# Tuning an antibody Fv against a Chitinophagaceae protein

The target is a putative DNA-binding protein from Chitinophagaceae: MAKHVIDRLDRLDNLIRTKSTGTPQDLANKLNISRSTLYEYIGLLKSMGAPISFCRRRNSFYYEVEGKFHFNFKAS

The starting Fv, numbered sequentially along each chain, is: VH: QVQLQQSRAELARPGASVKMSCKASGYTFSFGYMQWVKQRPGQALEWIGYIDIENGNTKNNQKFKDKATLTADKSSSTAYMQLSSLTSDDSAVYYCARDRGFDEYWGQGTTLTVSS VL: DIVLTQSPAILSVTPGDSVSLSCRASQSVDSTLHWYQQRSHESPRLLITYASTLASGIPSRFSGNGSGTDFTLNINSVETEDFGMYFCQQMYKTPETFGGGTKLEIK

Modelled complex:
């Protein structure tokens, strides 16, 4: 359950970074989630500092400033 | 705060050219599309075209292909539209707009009056 | 070019009324149809994107539905700030086109 969420967030990050998400519905389908869940994930990434926007003419979500998420624990 | 500030109203004579500006602030002017739209008084909006901010490529309504030239300057965060060979039919308010998917930012419009 | 036909041209209502505005496309635009509001002497404002998705900051009394060729904008309980022009726009095929508009006016 938590592994599926992490895997989906990692995949979402990659699709946004490569500007290959498609429409919100396309992206929800690619991730095998609802549009409602997709927007929750987008909101989460935004709350973590990602500057996510959507471009209707490019038909993709994208980062306004290039960046990448790492979903790993790092010991201090 | 995101803003699109357009240049001041223009008065021109038939046959002249004018260049309008649309200065973006409050976001990174490096990706996306800036569209330009014409509206004559009491009439519907007409799509002129858009410019891809990332690479400068344009897509123009064929109706405006020889009329409007779209450019952008990333260093000044400004998009431009030049209208050439002006006629009275070019008298209108011209808007720039930036698509952000689930919101959209519009400039305040630049009024062009072409009179002899 | 894809023609968008809006009806009615003028809609006179009293604040508190609920209304529906129509946009019909000359060929299918799937769901790539957007709705705008333009108040007198103002720039257009995005209300609905992709036929049914509410734009950021737009009150929930606005809603949209439709796909293909027939689209509807609904305003539940019209407020005084809602009077003005409403346009639909398609981005499915270039050239992008707008409808002729519906004027929403106070009765």
């Amino acid at each position: 359950m938590a592994k599926h969420v992490i895997d989906r967030l990692d995949r979402l990050d990659n699709l946004i970074r490569t500007k290959s998400t498609g429409t919100p519905q396309d992206l929800a389908n690619k991730l095998n989630i609802s549009r409602s869940t997709l927007y929750e994930y987008i909101g989460l990434l935004k709350s973590m500092g990602a500057p996510i926007s959507f471009c209707r003419r490019r038909n993709s979500f994208y980062y306004e400033v290039e960046g990448k998420f790492h979903f790993n624990f790092k010991a201090s | 705060q995101v803003q699109l500030q357009q240049s001041r109203a223009e008065l021109a004579r038939p046959g002249a050219s004018v260049k309008m500006s649309c200065k973006a602030s409050g976001y990174t002017f490096s990706f996306g599309y800036m569209q330009w739209v014409k509206q004559r008084p009491g009439q519907a909006l007409e799509w002129i075209g858009y410019i891809d901010i990332e690479n400068g490529n344009t897509k123009n309504n064929q109706k405006f292909k020889d009329k409007a030239t779209l450019t952008a300057d990333k260093s000044s965060s400004t998009a431009y539209m030049q209208l050439s060979s002006l006629t009275s039919d070019d008298s209108a308010v011209y808007y720039c707009a930036r698509d952000r998917g689930f919101d959209e930012y519009w400039g305040q419009g630049t009024t062009l009056t072409v009179s002899s | 070019d894809i023609v968008l036909t809006q009806s009615p041209a003028i809609l006179s209502v009293t604040p508190g009324d609920s209304v529906s505005l129509s946009c019909r496309a000359s060929q299918s635009v799937d769901s790539t149809l957007h709705w705008y509001q333009q108040r007198s002497h103002e720039s257009p404002r995005l209300l609905i994107t992709y036929a049914s998705t509410l734009a950021s900051g737009i009150p929930s009394r606005f809603s949209g539905n439709g796909s293909g060729t027939d689209f509807t904008l609904n305003i539940n309980s019209v407020e005084t700030e809602d009077f003005g022009m409403y346009f639909c726009q398609q981005m499915y095929k270039t050239p992008e086109t707008f409808g002729g508009g519906t004027k929403l006016e106070i009765k």

All structures and binding changes here are computed predictions, not lab measurements.

1. Problem: Heavy Y33, in CDR-H1, rests against target C55 and R57. Is complex formation favoured or disfavoured by Y33L? Solution: Favoured, in the prediction, and this mutant becomes the parent. Leucine keeps both contacts and adds target R58, while heavy F31 moves from target K19 and R58 toward E64 and V65. The smaller side chain may fit better, even though heavy E54 loses its salt bridge to target R58.

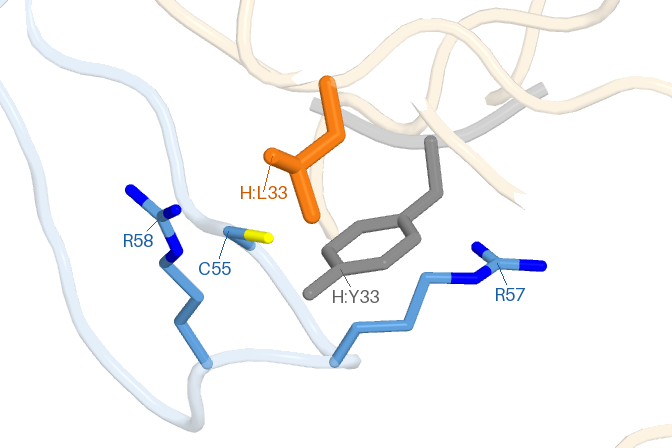
Heavy Y33L beside target C55, R57 and R58, with the old side chain gray, the new one orange and the target blue. Each close-up shows one of several predicted models, with close polar atoms joined by dashes; the text follows the consensus of the predictions, so the two can differ.

2. Problem: Heavy Y27 grazes target E64, while light Y50, in CDR-L2, lies against target F54 and R56 and hydrogen-bonds to N59 and the R56 backbone. Would a mutant with heavy Y27F and light Y50V outcompete the parent? Solution: No, it is predicted to lose. Neither new residue holds a steady contact. Light Y50 has more to give up, making it the likelier cause, but the pair does not separate them.

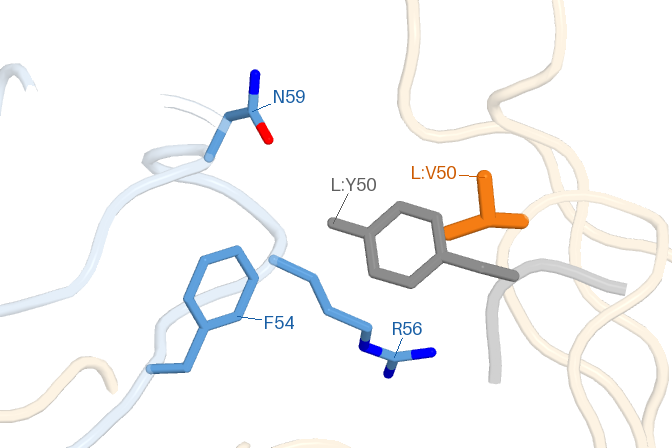
Light Y50V with target F54, R56 and N59.

3. Problem: Heavy L33 touches target C55, R57 and R58, and heavy R100, in CDR-H3, bonds to target S53 and E64. What are L33Y and R100H together likely to do to binding? Solution: Likely nothing, by the prediction, so the parent stays. The pose shifts, with tyrosine touching the same three residues and histidine only brushing target E64. The contacts do not explain why giving up leucine costs nothing here.

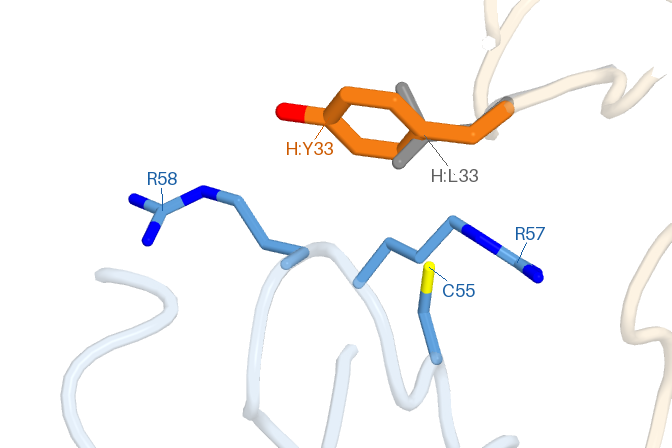
Heavy L33Y near target C55, R57 and R58, with the old binder laid onto the new pose.

4. Problem: Heavy G32 skims target Y62, and light M91, in CDR-L3, sits against target R56 and R57. Is complex formation favoured or disfavoured by heavy G32F with light M91N? Solution: Strongly disfavoured, the model predicts. No reliable pose emerges. Phenylalanine might crowd a loop built around glycine, or asparagine might cushion the arginines poorly.

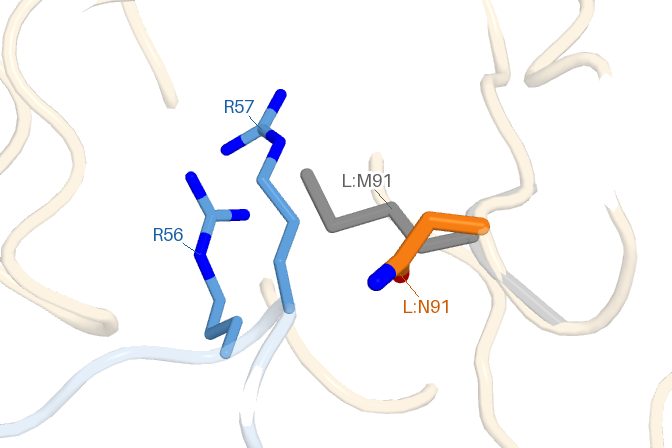
Light M91N near target R56 and R57, with the mutant laid onto the parent's pose.

5. Problem: Heavy L33 contacts target C55, R57 and R58, while heavy E104, in CDR-H3, forms salt bridges with target R56 and R57. Would a mutant with L33Q and E104T outcompete the parent? Solution: No, it is expected to lose badly. The model cannot place it with confidence. It gives up both a hydrophobic side chain and a negative charge, and either could matter.

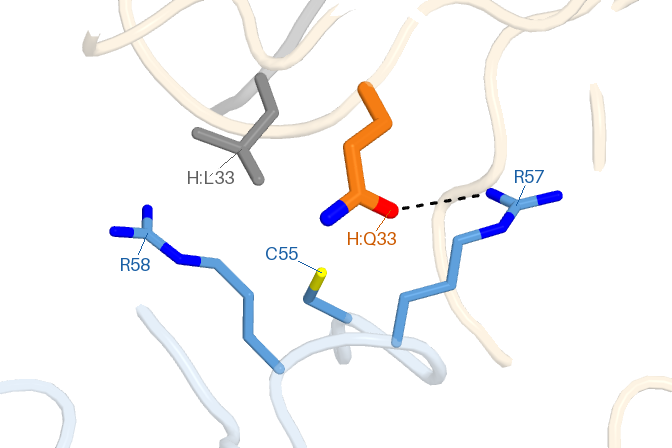
Heavy L33Q with target C55, R57 and R58.

6. Problem: Heavy L33 lies against target C55, R57 and R58. What is L33F likely to do to binding? Solution: Likely diminish it, according to the model. Phenylalanine touches the same residues, but heavy F31 returns to target K19 and R58, and heavy T28 lets go of target V65. This resembles the starting arrangement, suggesting that a ring at heavy position 33 changes how CDR-H1 settles.

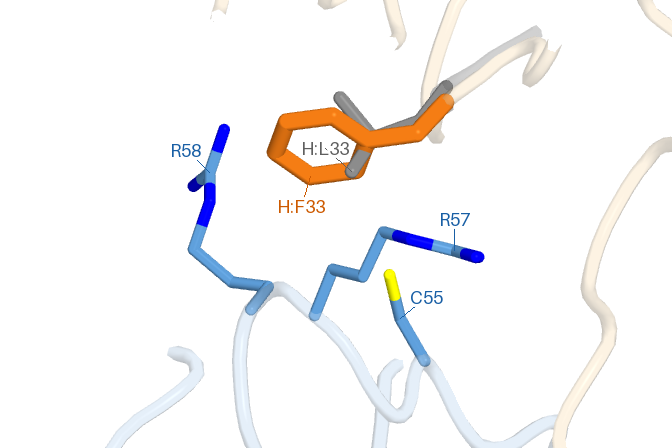
Heavy L33F near target C55, R57 and R58, with the old binder laid onto the new pose.

7. Problem: Heavy S30, in CDR-H1, only just reaches target E64. Is complex formation favoured or disfavoured by S30G? Solution: Neither; predicted formation is about the same, and the parent stays. Glycine makes the same marginal contact, so the serine side chain probably adds little here. Light Y36 and Y50 lose hydrogen bonds to the target at no apparent cost.

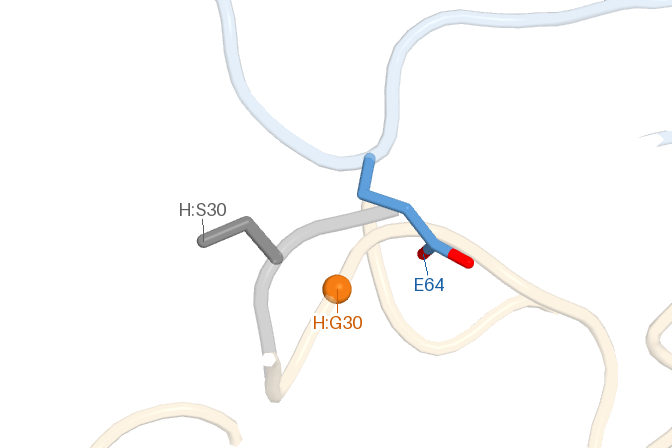
Heavy S30G with target E64.

8. Problem: Light Y50 covers target F54 and R56 and hydrogen-bonds to N59 and the R56 backbone. Would the Y50I mutant outcompete the parent? Solution: No, the prediction has it losing. Isoleucine finds no lasting contact, and light Y36 and T49 also release target R56. Hydrophobicity alone seems insufficient, as a short, branched side chain lacks a ring's reach and flat face.

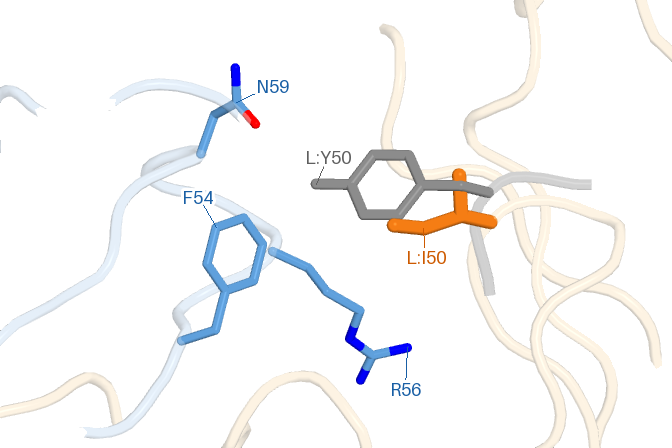
Light Y50I with target F54, R56 and N59.

9. Problem: Heavy D99, in CDR-H3, forms salt bridges with target R56 and R57 and hydrogen-bonds to the R56 backbone. What is D99S likely to do to binding? Solution: Likely diminish it sharply, the model says. With no trustworthy pose, the cause is uncertain. Serine drops the charge, but it is also shorter and may simply fail to reach hydrogen-bonding partners.

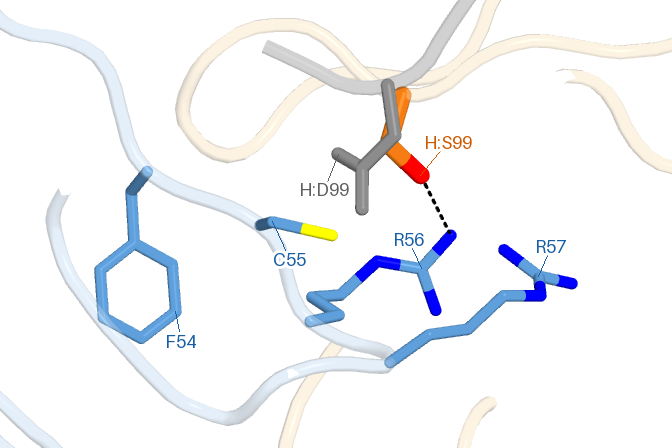
Heavy D99S with target F54, C55, R56 and R57.

10. Problem: Light Y50 leans on target F54 and R56, with hydrogen bonds to N59 and the R56 backbone. Is complex formation favoured or disfavoured by Y50F? Solution: Neither, as modelled, so tyrosine stays. Phenylalanine keeps the packing without the hydrogen bonds. Set beside the isoleucine result, this suggests that the ring matters more than its hydroxyl.

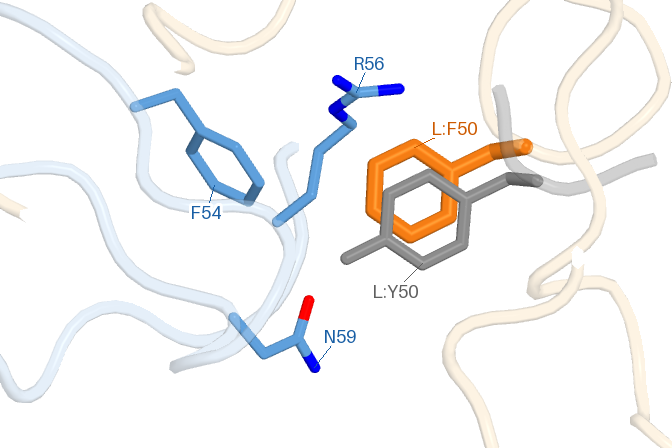
Light Y50F with target F54, R56 and N59.

11. Problem: Heavy E104 pairs with target R56 and R57, and light Y50 contacts target F54, R56 and N59. Would a mutant with heavy E104Q and light Y50H outcompete the parent? Solution: No, it is predicted to fall far behind. There is no dependable pose to inspect. Both substitutions alter partners of target R56, so lost charge, a smaller and more polar ring, or both could be responsible.

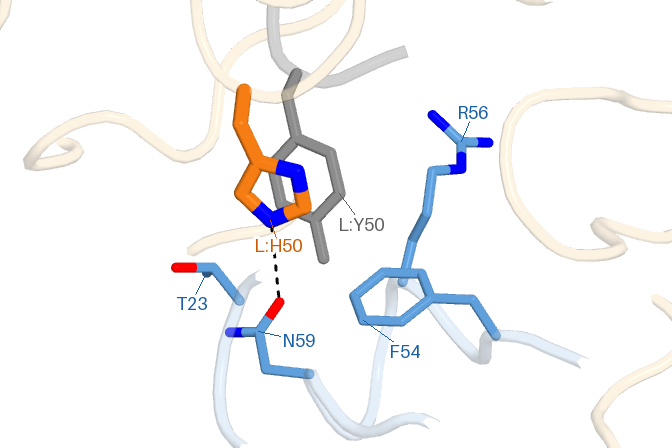
Light Y50H with target T23, F54, R56 and N59.

12. Problem: Heavy E104 offers its negative charge to target R56 and R57. What is E104T alone likely to do to binding? Solution: Likely diminish it greatly, by the prediction. Threonine hydrogen-bonds to target R56, but the salt bridges vanish, and new packing by heavy F102 does not compensate. The acid appears important, and this substitution alone could account for the result of mutant 5.

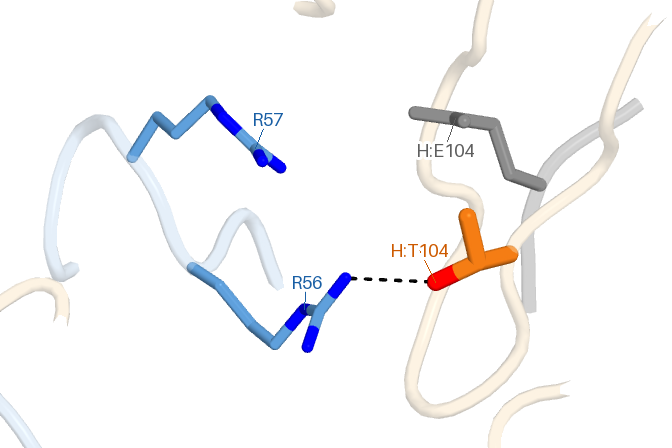
Heavy E104T with target R56 and R57.

13. Problem: Heavy F31, in CDR-H1, lies against target Y62, E64, V65 and E66. Is complex formation favoured or disfavoured by F31R? Solution: Favoured, the model predicts, and this mutant becomes the parent. Arginine still touches target E64 and V65, hydrogen-bonds to the target Y63 backbone, and bonds through its own backbone to target R58. A long, positive side chain plausibly suits this acidic stretch, despite the like charge of target K19 nearby.

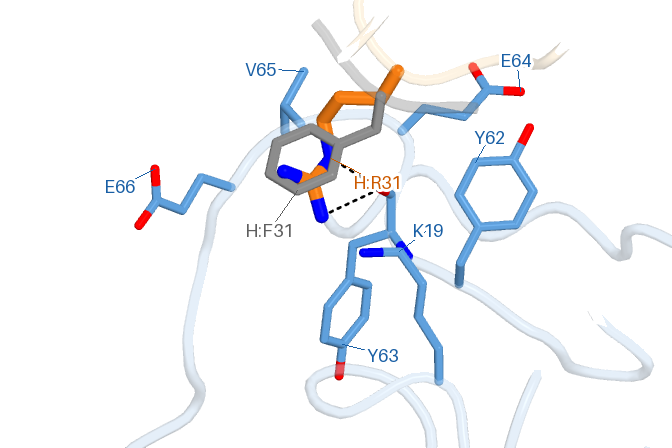
Heavy F31R with target K19 and Y62 through E66.

14. Problem: Heavy R100 forms a salt bridge with target E64. Would the R100Y mutant outcompete the new parent? Solution: No, it is expected to lose. Tyrosine rests against target E64 without pairing with its charge, and neighbouring heavy D99 loses its packing against target R56 and its salt bridge to R57. Weaker charge pairing along CDR-H3 may explain the drop in this setting.

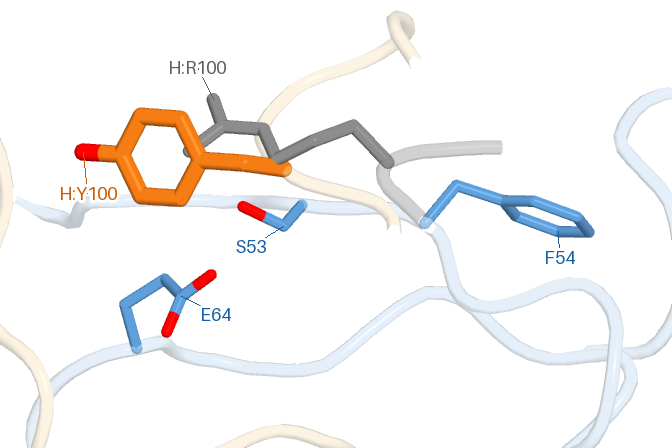
Heavy R100Y with target S53, F54 and E64.

15. Problem: Heavy D52, in CDR-H2, pairs with target R58, while heavy D99 touches target C55 and pairs with R56 and R57. What are D52M and D99Y together likely to do to binding? Solution: Likely diminish it severely, as computed. The model settles on no convincing pose. Removing acids beside the arginines could hurt, as could tyrosine's bulk, and neither substitution can be singled out.

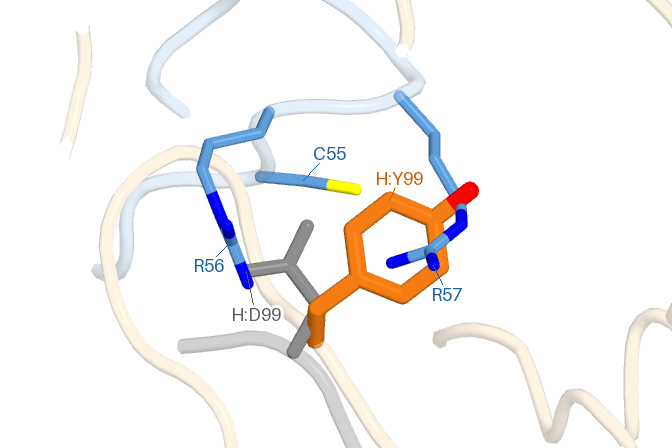
Heavy D99Y near target C55, R56 and R57, with the mutant laid onto the parent's pose.

16. Problem: Heavy D99 forms salt bridges with target R56 and R57, and heavy R100 with target E64. Is complex formation favoured or disfavoured by D99N with R100Y? Solution: Favoured, in the prediction, and both substitutions are kept. Asparagine takes new partners, hydrogen-bonding to target Y62 and the F54 backbone, while tyrosine lies against target E64. Since R100Y alone does worse, D99N makes the difference in that background, perhaps by letting the loop reseat. Its effect without R100Y is untested.

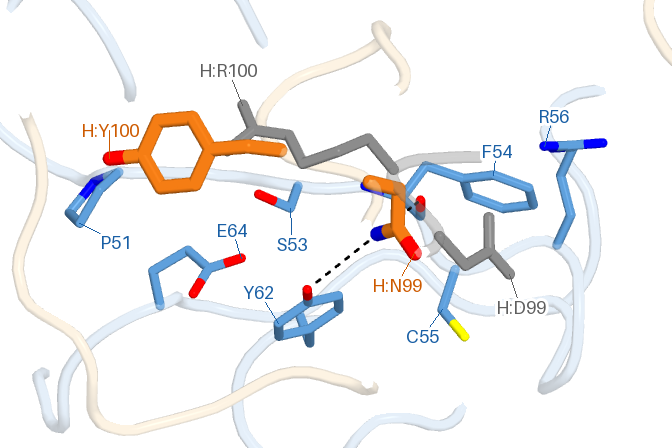
Heavy D99N and R100Y with target residues including F54, R56, Y62 and E64.

The best design carries heavy F31R, Y33L, D99N and R100Y: VH: QVQLQQSRAELARPGASVKMSCKASGYTFSRGLMQWVKQRPGQALEWIGYIDIENGNTKNNQKFKDKATLTADKSSSTAYMQLSSLTSDDSAVYYCARNYGFDEYWGQGTTLTVSS VL: DIVLTQSPAILSVTPGDSVSLSCRASQSVDSTLHWYQQRSHESPRLLITYASTLASGIPSRFSGNGSGTDFTLNINSVETEDFGMYFCQQMYKTPETFGGGTKLEIK

It is predicted to bind far better than the starting Fv, with moderate confidence in the modelled interface.

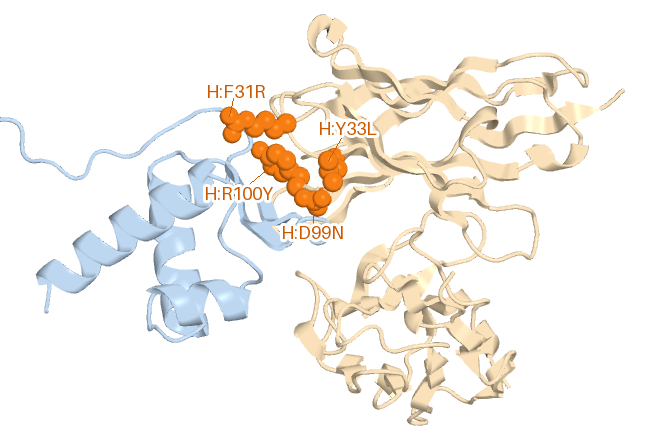
The whole final complex, with the target pale blue, the binder pale orange and the substituted side chains as orange spheres.

What does this target want from a binder? The predictions favour surrounding target R56, R57 and R58 with acids and close packing. In the best design, heavy E104, light E96 and heavy D52 pair with those arginines respectively, and light M91 lies against the first two. Heavy E104 has the clearest support, since replacing it alone with threonine is very costly. Beside target F54 and R56, light position 50 does best with tyrosine or phenylalanine, while heavy F102, never varied, covers target Y39, I42, F54 and F61.

In CDR-H1, the predictions favour leucine over an aromatic ring at heavy position 33 when that is the only change, and arginine at heavy position 31, facing target E64 through E66. In CDR-H3, they favour heavy N99 and Y100 together, so position 99 seems to need suitable reach and hydrogen bonding, but not always a charge.

They disfavour neutralising heavy E104, putting a branched aliphatic residue at light position 50, shortening heavy D99 to serine, and introducing heavy Y100 while D99 remains. Heavy G32F with light M91N, and heavy D52M with D99Y, are combinations to avoid, though the blame within each is unresolved.